# Side-chain replacements in a minibinder for a DUF892 family protein

The target is a DUF892 family protein from Alphaproteobacteria.

Target sequence: MTDLEDRLERFETLTAECELITQLATDSTKREFYLKLAEQCRQLAVDLRQEIATKADATKTAATKAAA

Starting binder sequence: SVSKKELKEALDFLKSTDPDSLSKKELKEAAKIVAEAVNEDDDDDPEFYKILKKLADLASDAIDSGDVPEAVRALIILLEALLQ

Predicted complex (target, then binder):
Amino acid sequence: MTDLEDRLERFETLTAECELITQLATDSTKREFYLKLAEQCRQLAVDLRQEIATKADATKTAATKAAA
Amino acid sequence: SVSKKELKEALDFLKSTDPDSLSKKELKEAAKIVAEAVNEDDDDDPEFYKILKKLADLASDAIDSGDVPEAVRALIILLEALLQ
């Protein structure tokens, strides 16, 4: 597992943790705060997942060229 | 202790600086300010600081890996959360 894949998993776990805190929060200010934090972390995780997919395609293409 | 003014200055720096011109050293300096702020958890919400510490670790690891755009975004998230 690459460092980027490890960080993605940790961001996804953190996002899920913030979402759970949001669902359980009784204070509306605290709820809005954790919702915003979860959304920001989720967006970063989405972008990292796309970066991993792009890198995986590039590696596959480079390996194919080398084998040829 | 880290003041709100210092946090705002770090945030403005990261938002106003071209990521292509940021060095790993500058990112580590910003990350240190954030780390000091999250370790000042004399408050009623320890879960808040636990979440922020995890995010700070992620930012530090992104810096060490040289993933500047990821590190900048993570640090901005942290700084905005600390300034709320």

All structures and binding outcomes described here come from computation, and none has been measured.

## 1. D57Y + S65Q

Binder D57 grazes target R10, and S65 hydrogen-bonds to target R7. With D57Y + S65Q, predicted binding is greatly diminished. No reliable bound structure emerges. Glutamine may be too long to preserve serine's hydrogen bond, though the bulky tyrosine could also be responsible.

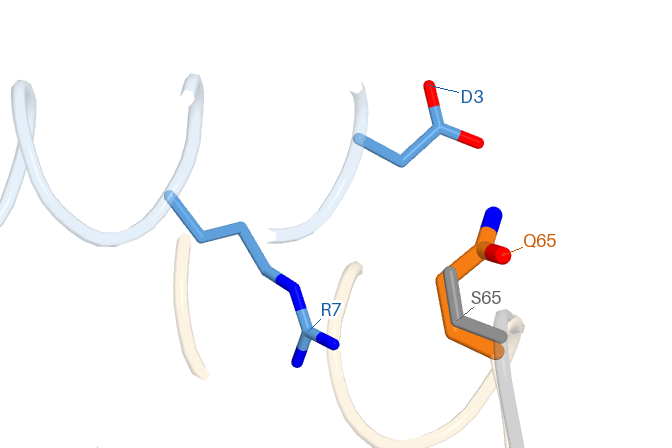
S65Q is shown with the old side chain in gray, the new one in orange, and target D3 and R7 in blue. These views use one predicted model apiece and draw its polar contacts as dashes; the discussion ignores those that don't recur across predictions.

## 2. L52K + L55W

In binder helix 3, L52 lightly contacts target L37, while L55 rests against target F11 and L14. The pair of replacements is predicted to be strongly affinity-reducing. The binder's placement becomes uncertain, plausibly because this nonpolar surface accommodates a charge or a large ring poorly.

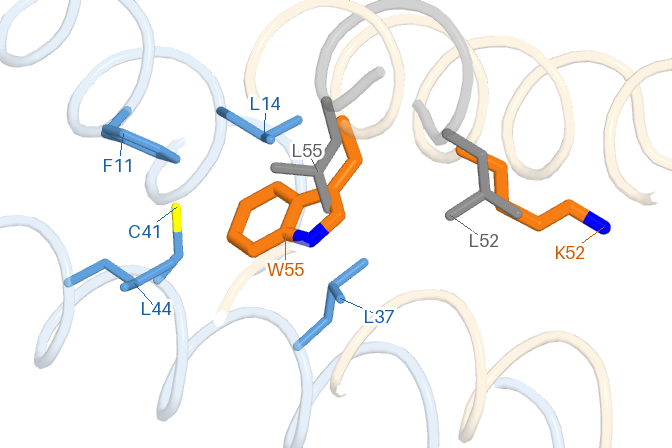
L52K + L55W is shown with target F11, L14, L37, C41 and L44.

## 3. S65D + E70G

Binder S65 hydrogen-bonds to target R7, while E70 forms a salt bridge with that arginine and lies against target F11 and L48. With S65D + E70G in place, the modelled binder falls far behind the running best. No dependable complex results. Glycine removes the bridging side chain and may also loosen helix 4.

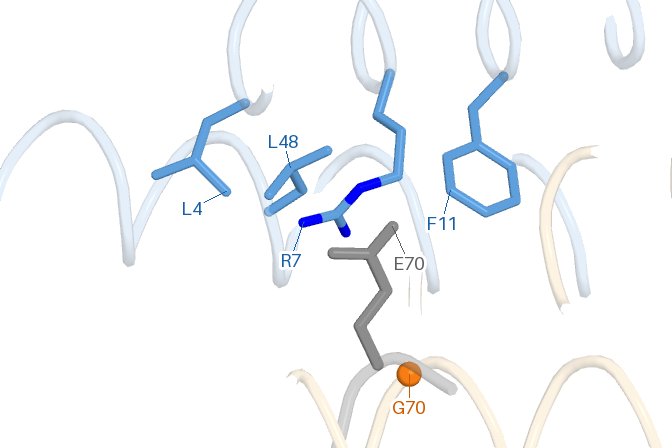
E70G is shown with target L4, R7, F11 and L48.

## 4. I51L + E80D

Binder I51 sits against target L14, E17, C18 and I21, and E80 hydrogen-bonds to target Q40. With I51L + E80D, computed affinity stays about where it was, and the pair is not kept. Leucine trades target E17 and I21 for Y34 and L37, while the shorter aspartate scarcely reaches Q40. Gains and losses may cancel.

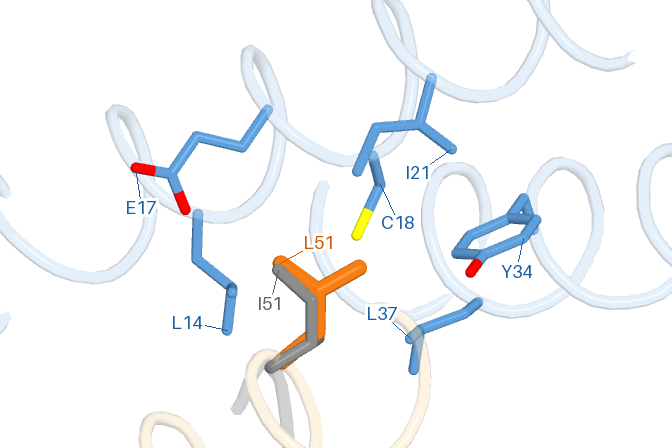
I51L is shown with target L14, E17, C18, I21, Y34 and L37.

## 5. I51Q + R73Q

Binder I51 covers the patch around target L14 and C18, while R73 lies along target L44 and pairs with D47. According to the model, I51Q + R73Q sharply decreases binding. The new contacts cannot be assigned, but losing both a hydrophobic side chain and a salt bridge is a likely cause.

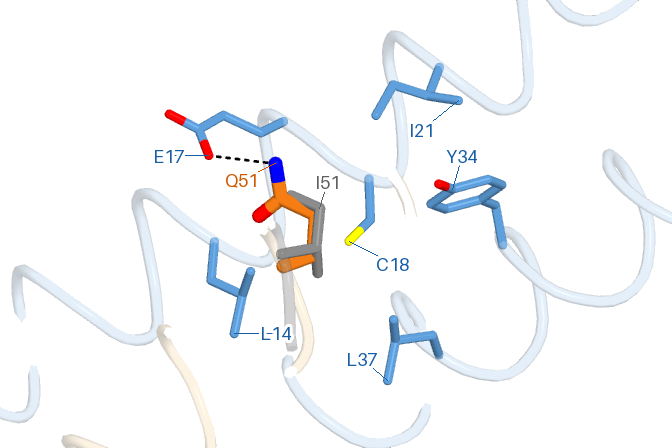
I51Q is shown amid target L14, E17, C18, I21, Y34 and L37.

## 6. I77V + A81V

In binder helix 4, I77 contacts target Q40 and A81 contacts target F33. Were the binder to take on I77V + A81V, a large loss of binding would be expected. V77 still meets target Q40, but V81 only brushes target L37, and binder E80 loses its hydrogen bond. Valine's modest helix propensity may add to these small changes.

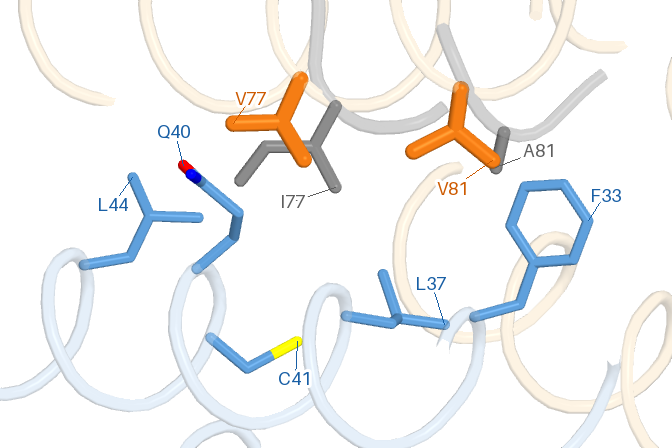
I77V + A81V is shown with target F33, L37, Q40, C41 and L44.

## 7. F48V + A62E

Binder F48 leans on target F33 and makes a backbone hydrogen bond to target Y34, while A62 touches target R7. When F48V + A62E is examined, predicted binding is much diminished. The model finds no convincing arrangement. Loss of the aromatic ring, crowding at position 62, or both may be responsible.

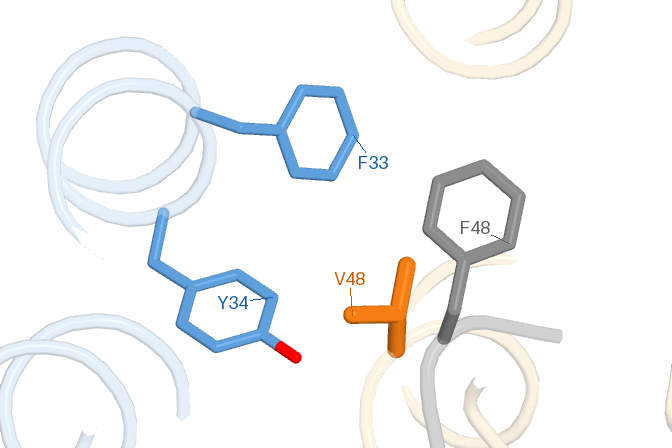
F48V is shown with target F33 and Y34.

## 8. E70A + R73Y

Binder E70 and R73 form salt bridges with target R7 and D47, respectively. The prediction marks E70A + R73Y as strongly affinity-reducing. The bound geometry is unresolved, probably because neither new side chain carries the complementary charge. The starting design remains the running best.

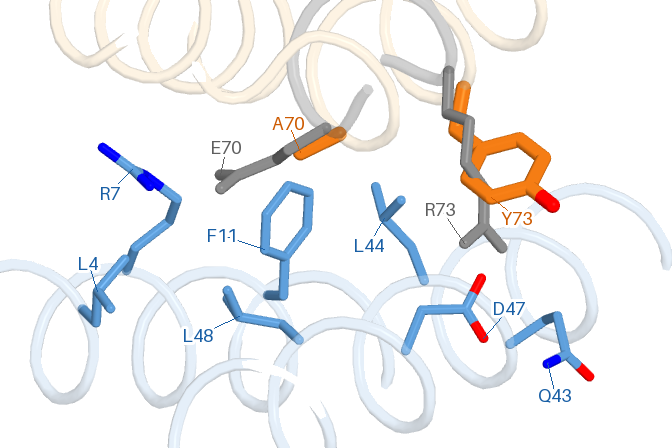
E70A + R73Y is shown with target R7, F11, L44, D47 and L48.

## 9. L55I + R73K

Binder L55 contacts target F11 and L14, and R73 engages target L44 and D47. With L55I + R73K in place, the binder is predicted to outperform the running best, and both replacements are carried forward. Lysine preserves the packing and salt bridge, while isoleucine lightly touches target F11, L14, L37 and C41. Binder F48 and I51 gain packing against target Y34, but other contacts disappear, leaving the source of the gain unclear.

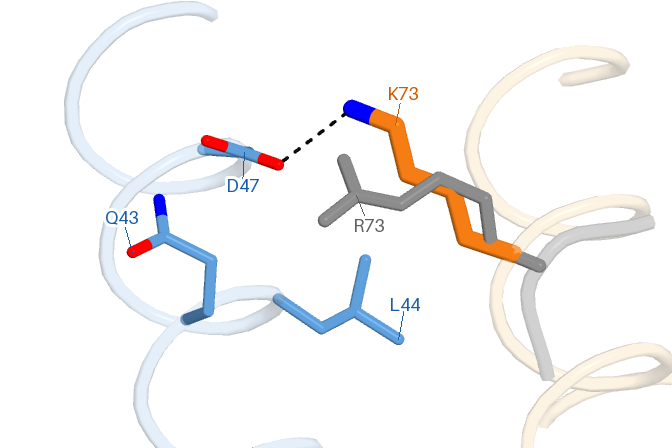
R73K is shown with target Q43, L44 and D47.

## 10. D45F + E47I

Binder loop residue D45 now grazes target K30 and Y34, and E47 rests on target I21. With D45F + E47I, computed affinity falls steeply. No trustworthy complex is obtained. Exchanging two acids for hydrophobic groups may remove useful attraction to target K30.

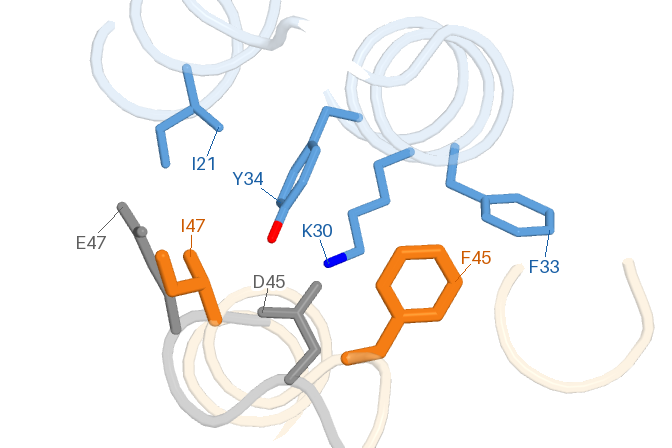
D45F + E47I is shown with target I21, K30, F33 and Y34.

## 11. I51L + E80V

Binder I51 contacts target C18 and Y34, and E80 hydrogen-bonds to target Q40. The model indicates that I51L + E80V decreases binding. Leucine adds contacts with target L14, E17 and L37, but valine's side chain cannot hydrogen-bond to Q40. Since I51L is tolerated in trial 4, E80V is the likelier cause, although the backgrounds differ.

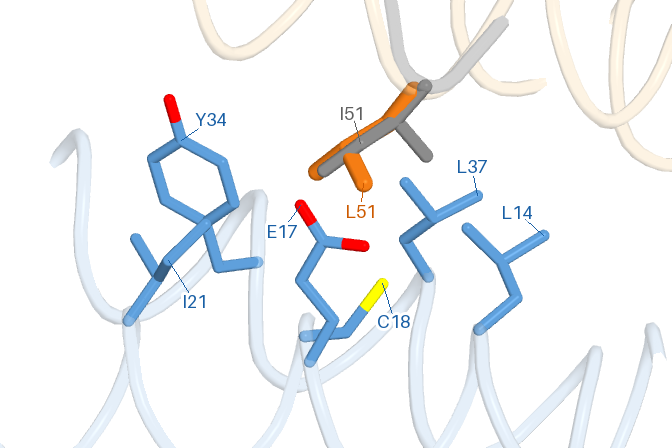
I51L is shown beside target L14, E17, C18, I21, Y34 and L37.

## 12. D57N + A74G

Binder D57 just reaches target R10, and A74 brushes target F11 and L44. Adopting D57N + A74G would bring a predicted loss of binding. Asparagine keeps the faint contact, whereas glycine no longer reaches target F11. A small cavity or a more flexible helix could explain the decline.

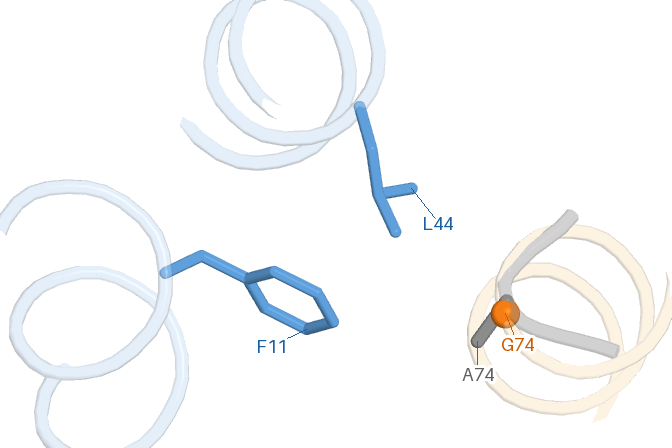
A74G is shown with target F11 and L44.

## 13. D67N + A81S

Binder loop residue D67 pairs with target R7 but lies near the like-charged target E51, while A81 has no persistent contact. Predicted binding is enhanced by D67N + A81S, and both join the running best. Asparagine gives up the salt bridge and hydrogen-bonds to target E51, while serine grazes target L37 and Q40. Turning a repulsion into a hydrogen bond is a plausible explanation, though serine may contribute.

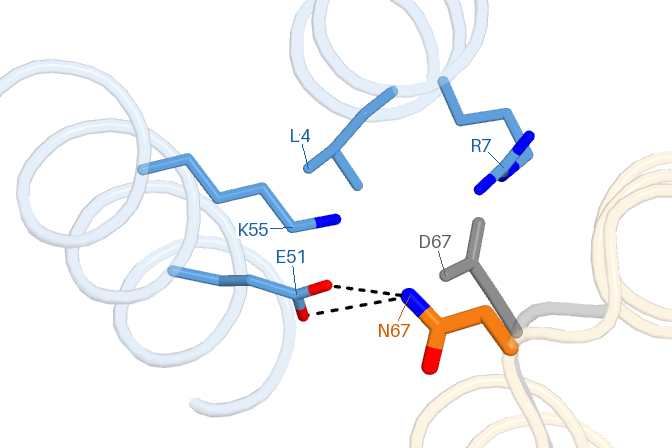
D67N is shown with target L4, R7, E51 and K55.

## 14. D45E + A62S

Binder D45 now hydrogen-bonds to target Y34, and A62 lightly touches target R7. D45E + A62S is computed to be affinity-reducing. Serine retains the light contact, but glutamate finds no lasting partner. Because the charge is conserved, side-chain length may matter at position 45.

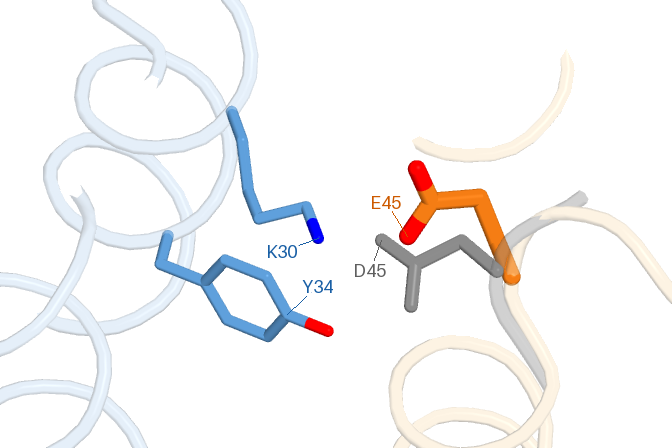
D45E is shown with target K30 and Y34.

## 15. D61Q + E80F

Binder D61 forms a salt bridge with target R10, and E80 hydrogen-bonds to target Q40. With D61Q + E80F in place, the modelled binder greatly underperforms the running best. It cannot be placed reliably, perhaps because both helices lose a polar anchor at once.

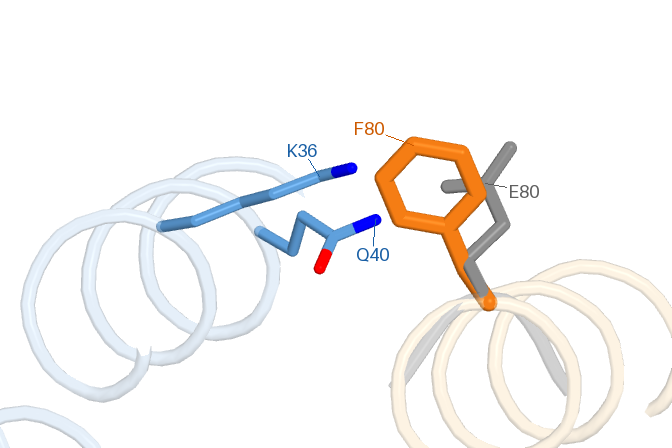
E80F, laid onto the earlier design's pose, is shown with target K36 and Q40.

## 16. D43T + L52M

Binder loop residue D43 makes no sustained contact, and L52 rests on target L37. With D43T + L52M, predicted affinity rises, and both are retained. Threonine likewise has no steady partner, and methionine skims target F33 and L37. Elsewhere, binder D45 and K50 gain salt bridges to target K30 and E17, and I51 regains target L14, while some packing on target Y34 and L37 is lost. The benefit may therefore come indirectly, through a small shift of helix 3.

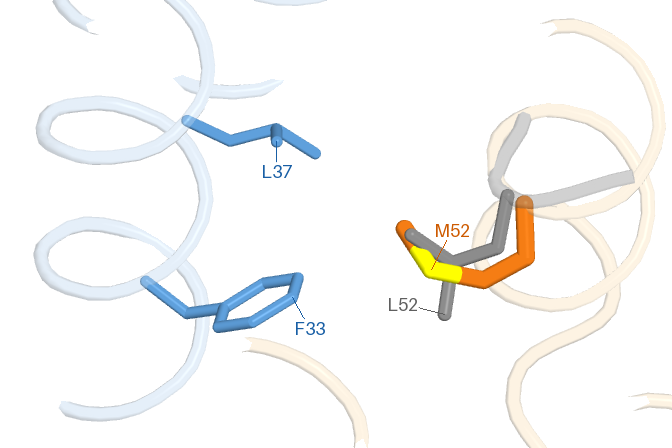
L52M is shown with target F33 and L37.

## 17. E47D + K50R

Binder E47 touches target I21 near the like-charged target E17, with which binder K50 pairs. According to the model, E47D + K50R leaves binding essentially unaffected, and neither is kept. Aspartate still touches target I21 and gains a bridge to K30, while arginine maintains the bridge to target E17. Loss of the hydrogen bond from binder S65 to target R7 may offset the gain.

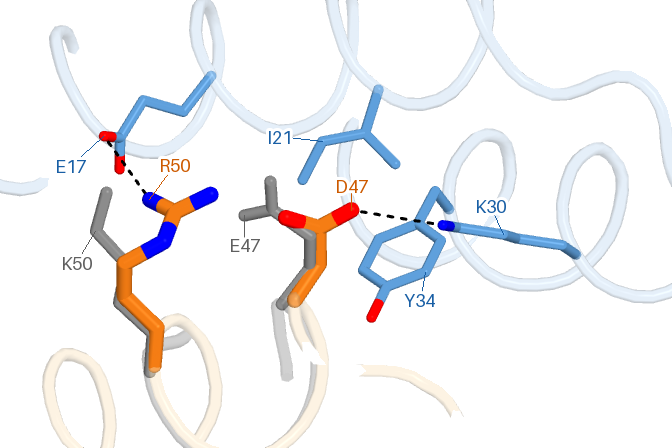
E47D + K50R is shown with target E17, I21, K30 and Y34.

## The final design and what the target favors

The best design comes from trial 16 and carries D43T + L52M + L55I + D67N + R73K + A81S. Its interface is modelled with confidence, and its predicted binding is far better than that of the start.

Final binder sequence: SVSKKELKEALDFLKSTDPDSLSKKELKEAAKIVAEAVNEDDTDDPEFYKIMKKIADLASDAIDSGNVPEAVKALIILLESLLQ

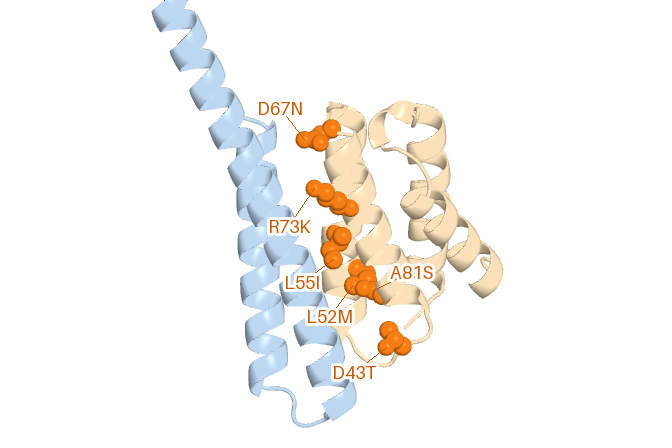
The final complex is shown with the target in pale blue, the binder in pale orange, and side chains that differ from the start as orange spheres.

The predictions favor a hydrophobic stripe on binder helix 3: an aromatic ring at 48 against target F33, and medium-sized aliphatic residues at 51, 55 and 58 over target F11, L14, C18 and I21. Position 52 is best kept nonpolar, and I77 adds packing from helix 4.

Around this stripe, they favor complementary charges. Binder acids at 45, 61 and 70 meet target K30, R10 and R7, while bases at 50 and 54 meet target E17 and one at 73 meets target D47. Binder S65, N67 and E80 supply hydrogen bonds to target R7, E51 and Q40.

Because replacements come in pairs, single-position lessons remain inferences. With that caution, the predictions disfavor bulk or polarity within the stripe, glycine in helix 4, hydrophobic residues at 80, an acid beside target E51, and loss of the charges at 45, 61, 70 and 73.